# Interface mutations in a minibinder against a Pelagibacteraceae SurA N-terminal domain-containing protein

Target, a SurA N-terminal domain-containing protein from unclassified Pelagibacteraceae (possibly a single domain): MKIIKIIFSFILISITQVSTQEFRPLVTINNRIITNYDLLLEIKTLEFLNDVKINDKQQPIILQQMINEKIKEIELKNYKLSVSDALIVKKLNLSLQKKNKLITKDIKDNIKNKIILQDKWNKLINLKYSQQLYVNTDEINQMIKSKNLKEKDREKIISIEKNKKLNIYSKTFFNQIKVKYLIKYL

Starting minibinder: MDDFDFFDFDDDYAFLLLDRFSDSDDEEILAEYLQTIHDYLEQIVEESDDESEKEVAREIMQQIDKMIKSGNFKSEEARKVIRQAWFLLSFFL

Co-folded model of the target and the binder:
């Protein structure tokens, strides 16, 4: 009787000490929510991916990026876009390459979600702006000359220029659609 | 609002310059690369509306200045500062 009661009381104390972190909603985007736990997971994910220590002063920047990603996620539901499992596995393995730390399932799943979101969003932008994303030969020749680049790097330069255009039209489209979303800071 | 390009980054070509940095022992080349990163961070300080990101940029700029003055270009500490700089800059691409 006495030993069983002592063990049971010790277990209850241990259970109540497991979680001291206050759960707090930070932002809503229409009917979606971003919490302090979501922000903490994002910070840990970004620290892993970039091999950095994130300053607390950078949390507002990260939260704004999370808001933007959530808006893109909601917008993408209006389209039938898919990502191959092979592509997800390949990009995930590249992200984990040469890391000497084990990661939690939550961080791994967050990385997978970022890969999916980025690929779908880029596919959407390519679909909408395919003509504007074209990089012509004269444009590349002029860039090689003006920036004193090397002809051997031509394919890398073409890829860089296409990605610059992709980013411009990604921002253009995002600015057009973001007005449809109600953002509330809590 | 369509094209808010507040920063004049030639950062997409920084990868090609980084290859030269990684292979060089020439302190002048190494200092030039660090000064380029410093100049990008200075654009954040001059043009951002967010005081928190300005403060982070200033802290990294100070670390880069110390690296240039001390000739500390290739240490693990130097590599950490460079990663911190590029991480902050990634929000402005």
């Amino acid at each position: 009787m006495k030993i069983i009661k002592i063990i049971f009381s010790f277990i209850l104390i241990s259970i109540t000490q497991v979680s001291t972190q206050e759960f707090r909603p930070l932002v809503t985007i229409n009917n979606r929510i971003i919490t302090n736990y979501d922000l903490l997971l994002e910070i840990k994910t970004l620290e892993f991916l970039n091999d950095v220590k994130i300053n607390d002063k950078q949390q507002p920047i990260i939260l704004q990026q999370m808001i933007n990603e959530k808006i893109k996620e909601i917008e993408l539901k209006n389209y039938k876009l898919s990502v191959s499992d092979a592509l997800i596995v390949k990009k995930l393995n590249l992200s984990l390459q040469k890391k000497n730390k084990l990661i939690t399932k939550d961080i791994k799943d967050n990385i997978k979600n970022k890969i999916i979101l980025q690929d779908k969003w880029n596919k959407l932008i390519n679909l909408k702006y395919s003509q504007q994303l074209y990089v012509n030969t004269d444009e590349i020749n002029q860039m090689i000359k003006s920036k004193n680049l090397k002809e051997k790097d031509r394919e890398k330069i073409i890829s860089i220029e296409k990605n610059k255009k992709l980013n411009i039209y990604s921002k253009t489209f995002f600015n057009q659609i973001k007005v449809k979303y109600l953002i509330k800071y809590l | 609002m369509d094209d808010f390009d507040f920063f004049d980054f030639d950062d997409d070509y920084a990868f090609l310059l980084l290859d030269r940095f990684s292979d060089s022992d020439d302190e002048e080349i190494l200092a030039e690369y660090l000064q380029t990163i410093h100049d990008y961070l200075e654009q954040i300080v001059e043009e951002s509306d967010d005081e928190s990101e300005k403060e982070v940029a200033r802290e990294i700029m100070q670390q880069i200045d110390k690296m240039i003055k001390s000739g500390n270009f290739k240490s693990e500490e130097a590599r950490k500062v460079i990663r911190q700089a590029w991480f902050l800059l990634s929000f402005f691409l």

All structures and binding effects described here were computed, and none is an experimental finding.

## F15L + V56F

F15L + V56F was predicted to impair binding severely. Binder Val56, in helix 3, had rested against target Asn55, Lys57 and Gln58, whereas Phe15 in helix 1 had no persistent partner. The variant could not be placed reliably on the target, leaving the contribution of each mutation unknown.

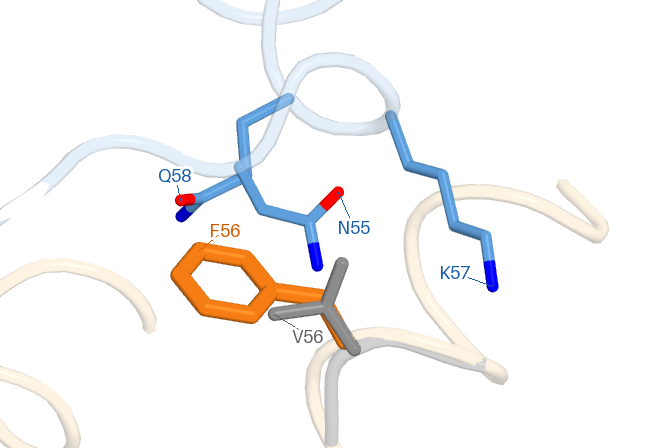
V56F beside target Asn55, Lys57 and Gln58, with the variant overlaid on the earlier pose (old side chain gray, new orange, target residues blue). These views use one predicted model apiece and draw its polar contacts as dashes; some don't hold up in repeat predictions, and the text doesn't count them.

## M1A + D12E + F87V

Predicted affinity fell sharply with M1A + D12E + F87V, and no dependable complex emerged. In the binder, Met1 had been free of lasting contacts, Asp12 had lain against target Lys164, and Phe87 in helix 4 had covered target Leu46, Asn50, Val52 and Ile54. Valine may be too short for that largely hydrophobic patch.

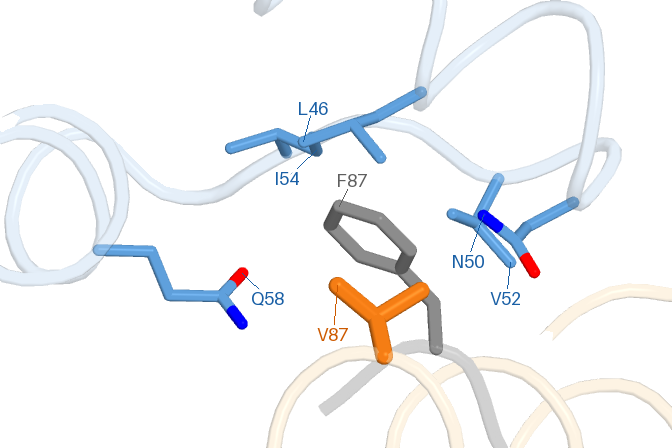
F87V with target Leu46, Asn50, Val52, Ile54 and Gln58.

## D2S + Q84D

D2S + Q84D was expected to hurt binding, and left the binder's position uncertain. Binder Asp2 had no regular partner, but Gln84 had contacted target Val52 and hydrogen-bonded to the backbone of target Lys53. Aspartate is shorter and lacks a side-chain hydrogen-bond donor, so it might not sustain that interaction.

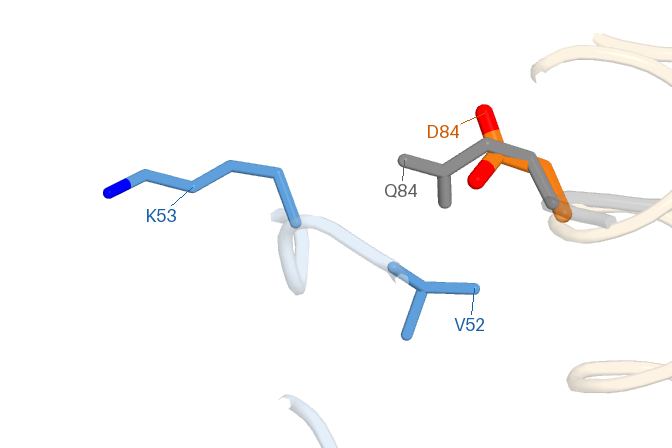
Q84D next to target Val52 and Lys53.

## E55D + E59D + L88H + F91W

E55D + E59D + L88H + F91W was computed to be strongly unfavorable, with no credible binding mode. Binder Glu55 and Glu59 had both formed salt bridges to target Lys57, which shorter aspartates might struggle to reach. In helix 4, Leu88 had grazed target Gln58 and Ile61, and Phe91 had nestled against target Ile61, Ile62 and Gln65. Added polarity or bulk there could also have contributed.

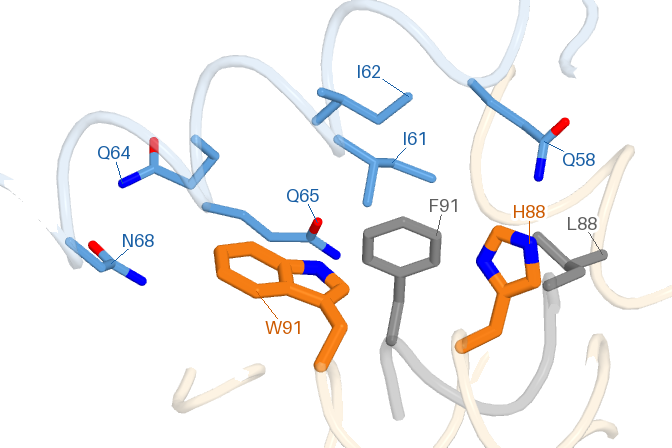
F91W and L88H with target Gln58, Ile61, Ile62, Gln64, Gln65 and Asn68.

## K80Q + L88M

K80Q + L88M was predicted to improve binding and became the working design. Binder Met88 packed against target Ile61, which leucine had only brushed, and Gln80 lightly touched target Asp51 and Val52, where lysine had made no stable contact. The binder shifted, bringing its Ser52 and Val56 onto target Ile61 and giving its Gln84 a hydrogen bond to target Gln58. Contacts from binder Ser52 to target Lys57 and from binder Phe91 to target Ile62 lapsed. Flexible methionine may suit the Ile61 surface, although the two mutations were not separated.

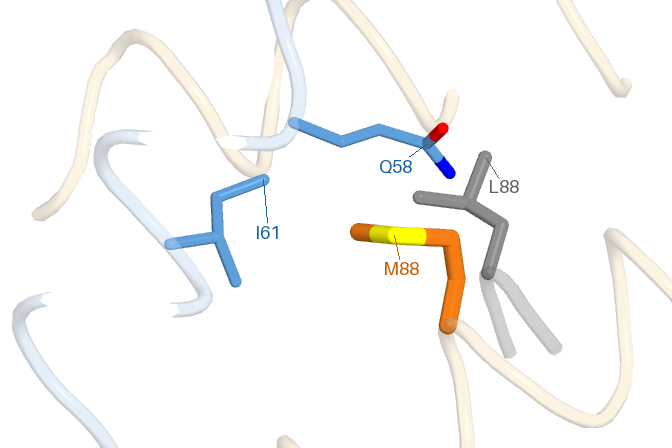
L88M alongside target Gln58 and Ile61.

## L16I + F87Y

L16I + F87Y was expected to hurt considerably, and the complex was no longer well defined. Binder Leu16 had met target Asp153, Lys156 and Ile160, and isoleucine branches closer to the backbone. Tyrosine at binder position 87 added a hydroxyl that may be poorly accommodated near target Leu46, Val52 and Ile54.

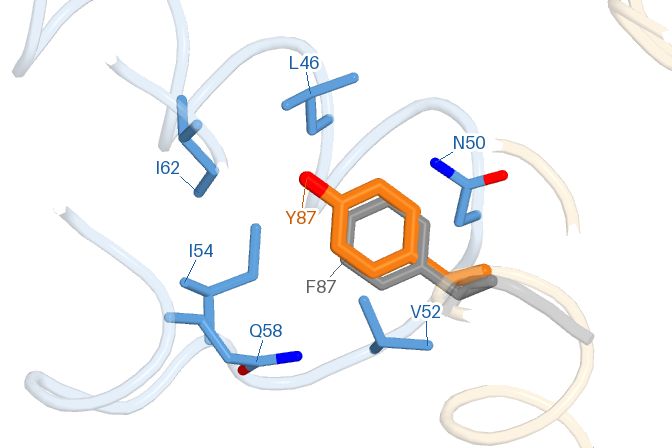
F87Y among target Leu46, Asn50, Val52, Ile54, Gln58 and Ile62.

## F4H + R20Q + Q80K

With F4H + R20Q + Q80K, predicted affinity dropped steeply. Binder position 4 remained unengaged, and Gln20 kept arginine's hydrogen bond to the backbone of target Asn148. Restoring Lys80 removed the light contacts with target Asp51 and Val52. The binder also moved, losing the Ile61 and Gln58 interactions that its Ser52, Val56 and Gln84 had gained with K80Q + L88M. This suggested a role for Gln80 in that arrangement, without isolating it.

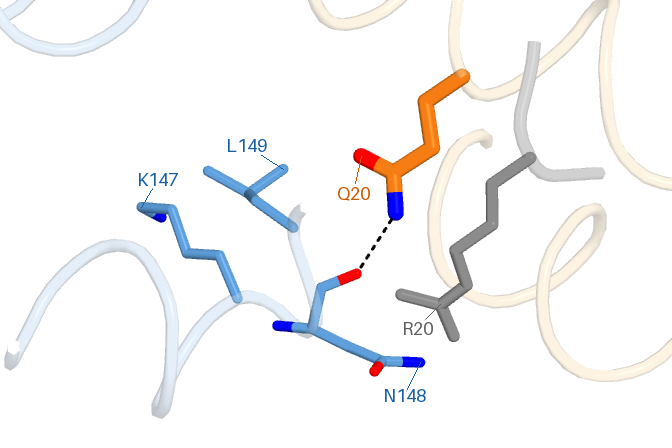
R20Q near target Lys147, Asn148 and Leu149.

## F7N + L17I + V56Y

F7N + L17I + V56Y was computed to be highly unfavorable. The first two mutations removed marginal contacts with target Lys91 and Leu149, respectively. Binder Tyr56 lay along target Asn55, Lys57 and Gln58 but gave up valine's contact with Ile61. In the shifted complex, binder Ser52 and Glu53 also left target Ile61. Uncovering this hydrophobic residue may have outweighed the contacts gained elsewhere.

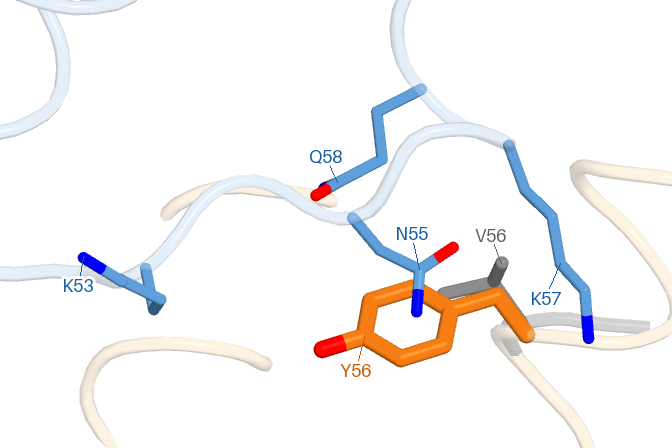
V56Y with target Lys53, Asn55, Lys57 and Gln58, the old binder overlaid on the new pose.

## F4L + F87A

A large loss of binding was predicted for F4L + F87A, which yielded no trustworthy complex. Since binder Phe4 had no lasting contact, the likelier cause was Ala87, whose methyl group could cover little of target Leu46, Val52 and Ile54.

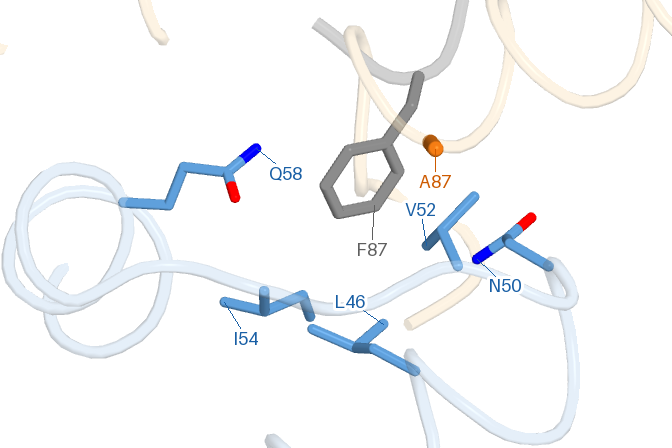
F87A facing target Leu46, Asn50, Val52, Ile54 and Gln58.

## F7W + E53D + E55R + Q80M

F7W + E53D + E55R + Q80M was expected to hurt binding badly, and its placement was unresolved. Binder Phe7 had skimmed target Lys91, Glu53 had leaned on target Ile61, and Gln80 had just reached target Asp51 and Val52. E55R replaced a salt-bridge partner of target Lys57 with a like charge, making repulsion one plausible cause.

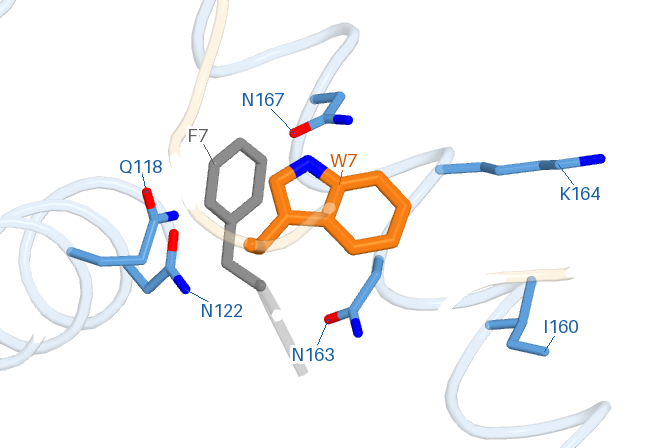
F7W with target Gln118, Asn122, Ile160, Asn163, Lys164 and Asn167.

## D12E + R83Q + F91W

Predicted affinity fell markedly for D12E + R83Q + F91W, again without a reliable structure. Binder Asp12 had only grazed target Ile160, but Arg83 had held target Asp51 through a salt bridge and a backbone hydrogen bond. Neutral glutamine cannot supply that charge pairing. Tryptophan may also have been too bulky where binder Phe91 had met target Ile61 and Gln65.

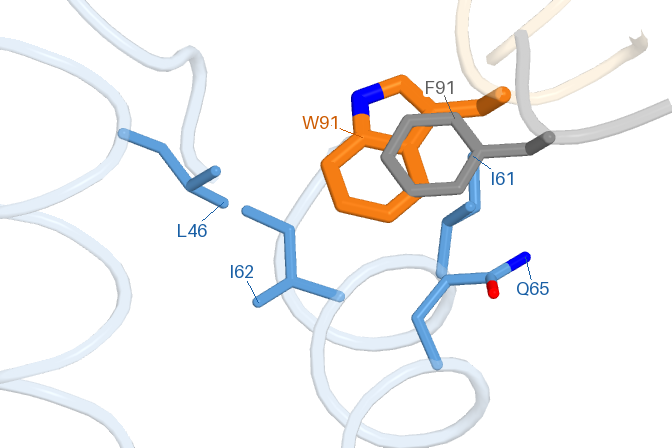
F91W against target Leu46, Ile61, Ile62 and Gln65.

## F7H + E59P

F7H + E59P was predicted to impair binding. Binder His7 lost phenylalanine's faint contact with target Lys91, and Pro59 lost the salt bridge to target Lys57. Proline, which lacks a backbone amide hydrogen, may also have distorted helix 3. As the binder repositioned, its Phe92 reached target Ile61 but lost a backbone hydrogen bond to target Lys171.

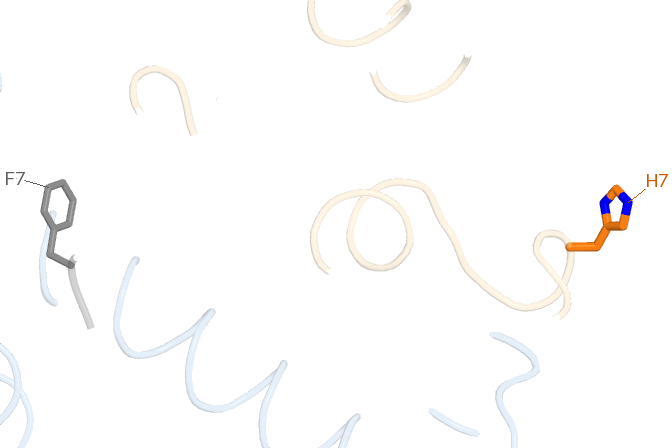
F7H, with the old binder overlaid on the new pose and no target residue near enough to draw.

## F15L + D50F + F92H

Predicted affinity rose with F15L + D50F + F92H, which became the working design. Binder Asp50, in a loop, had no steady partner, whereas Phe50 packed against target Pro60, Ile61 and Gln64. Covering this mostly nonpolar surface was the most apparent source of the gain, though it was not tested alone. Binder Leu15 stayed clear of the target, and His92 brushed target Ile61, with the backbone bond to Lys171 lost. In the adjusted pose, binder Ser52 left target Ile61 and hydrogen-bonded to the backbone of target Lys57.

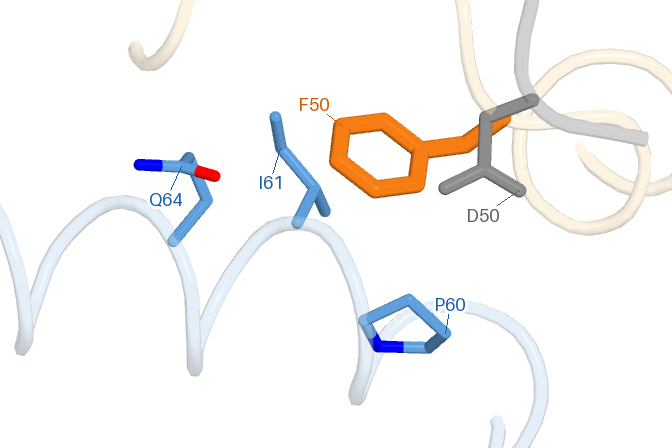
D50F with target Pro60, Ile61 and Gln64, the old binder overlaid on the new pose.

## F50L + Q80R + Q84I + L93Y

F50L + Q80R + Q84I + L93Y was computed to be very unfavorable and gave no convincing complex. Leucine offered less surface than binder Phe50 to target Pro60 and Ile61, and isoleucine could not reproduce binder Gln84's hydrogen bond to the target Lys53 backbone. Binder Gln80 and Leu93 had made only glancing contacts, so their influence was harder to judge.

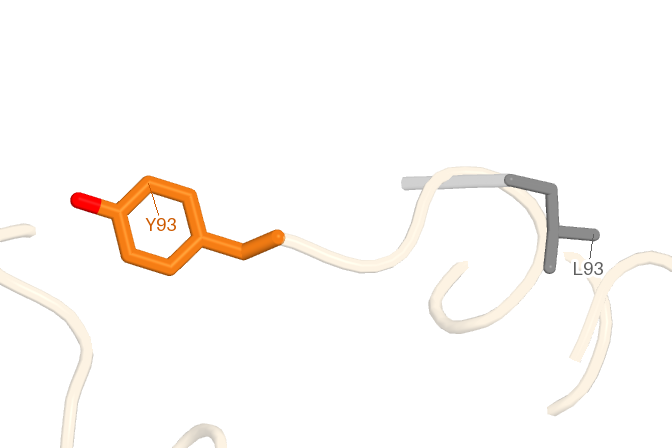
L93Y, with the variant overlaid on the earlier pose and no target residue near enough to draw.

## D12M + F87W

D12M + F87W was predicted to impair binding greatly. Binder Met12 traded a salt bridge with target Lys164 for packing against target Ile157 and Ile160. Binder Trp87 reached target Ile62 but lost Val52. The binder moved, and its Phe91 left target Ile62 while its Tyr13 left target Lys147 and Leu149. The larger indole may have displaced Phe91 from its seat.

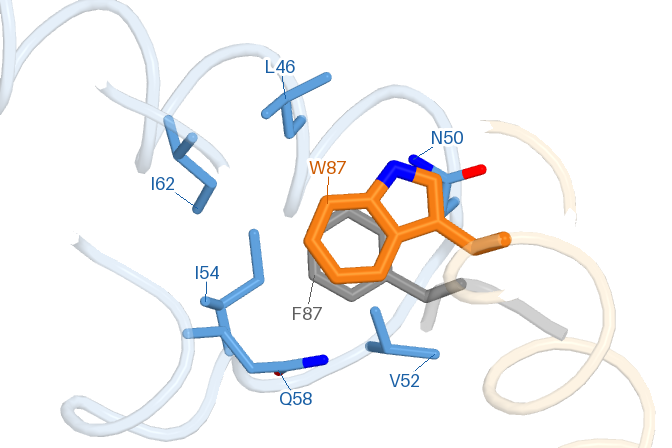
F87W surrounded by target Leu46, Asn50, Val52, Ile54, Gln58 and Ile62.

## F9N + Y13V + V56F + F87L

F9N + Y13V + V56F + F87L was expected to help, and this step supplied the new working design. Binder Phe56 kept valine's partners, target Asn55, Lys57 and Gln58. Binder Leu87 touched the same patch as phenylalanine, but more lightly, and Asn9 just reached target Lys164. Val13 lost all of tyrosine's contacts, including a hydrogen bond to target Glu161. Elsewhere, binder Gln80 gained a hydrogen bond to the target Asp51 backbone as Arg83 lost one, and Arg83 settled against target Val52.

These contacts did not readily explain the gain. The design now carried both F15L and V56F, the pair from the first step, so their effect apparently depended on the surrounding sequence.

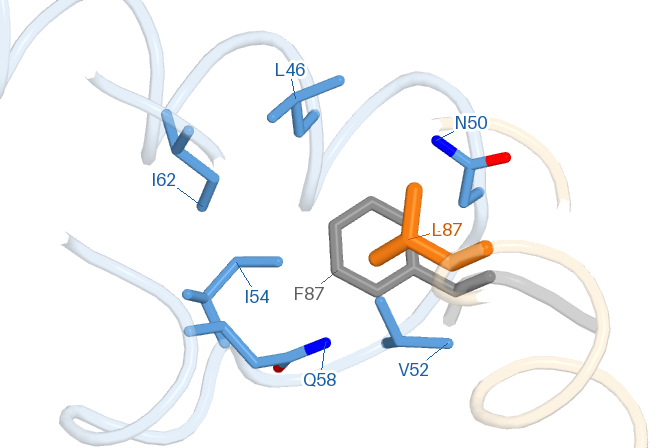
F87L with target Leu46, Asn50, Val52, Ile54, Gln58 and Ile62.

## D12I + L87W + F91S + L93D

Predicted affinity fell heavily with D12I + L87W + F91S + L93D, and no well-supported pose remained. Binder Phe91 had packed against target Leu46, Ile61, Ile62 and Gln65, a surface that small, polar serine could scarcely cover. Tryptophan may again have crowded binder position 87. Binder Asp12 and Leu93 had been peripheral, grazing target Ile160 and Lys171, respectively.

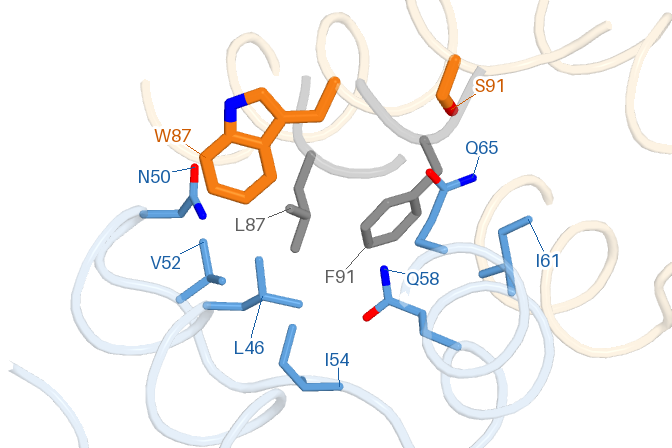
L87W and F91S with target Leu46, Asn50, Val52, Ile54, Gln58, Ile61 and Gln65, the variant overlaid on the earlier pose.

## D12F + K74D

D12F + K74D was computed to be roughly neutral and was not retained. Binder Phe12 lost aspartate's slight contact with target Ile160, and loop position 74 stayed away from the target. Although the pose shifted, neither position appeared important in this background.

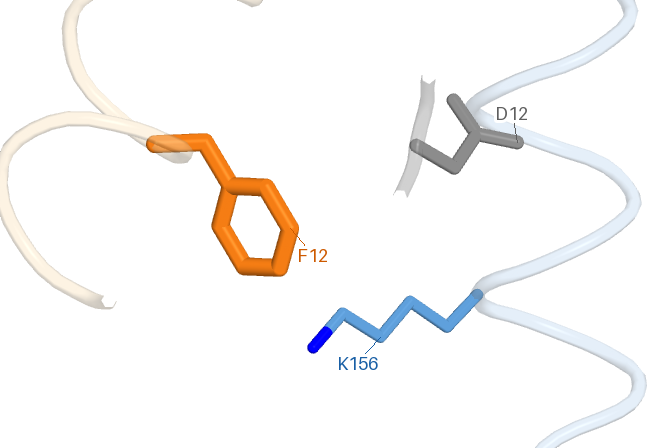
D12F near target Lys156, with the old binder overlaid on the new pose.

## The final design and the target's preferences

The best design combined F9N + Y13V + F15L + D50F + V56F + K80Q + F87L + L88M + F92H. It had a confidently modelled interface and was predicted to bind far better than the starting design.

Final sequence: MDDFDFFDNDDDVALLLLDRFSDSDDEEILAEYLQTIHDYLEQIVEESDFESEKEFAREIMQQIDKMIKSGNFKSEEARQVIRQAWLMLSFHL

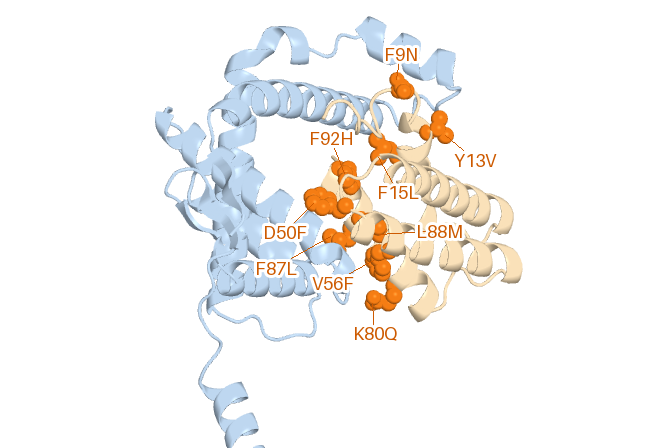
The final complex, with the target in pale blue, the binder in pale orange and side chains that differ from the start as orange spheres.

The predictions favored hydrophobic coverage around target Ile61. Binder Phe50 covered target Pro60, Ile61 and Gln64, while Phe91 covered target Leu46, Ile61, Ile62 and Gln65. Binder position 87 appeared to need a medium to large nonpolar side chain, leucine or phenylalanine, and position 56 accepted valine or, in the final background, phenylalanine.

Around this core, the models favored complementary polar groups. Binder Glu55 and Glu59 paired with target Lys57, and Arg83 with target Asp51. Binder Ser52, Gln80 and Gln84 hydrogen-bonded to the target backbone at Lys57, Asp51 and Lys53, respectively. Binder Tyr13 proved dispensable in the final combination, where the N-terminal region contributed a salt bridge from Asp10 to target Lys147 and packing from Leu16 to target Ile160.

The predictions argued against alanine, valine, tyrosine or tryptophan at binder position 87, and against tryptophan or serine at 91. They also disfavored shortening or removing the glutamates at 55 and 59, and replacing Phe50, Arg83 or Gln84. Because every step combined mutations, these preferences remained inferences from groups of changes.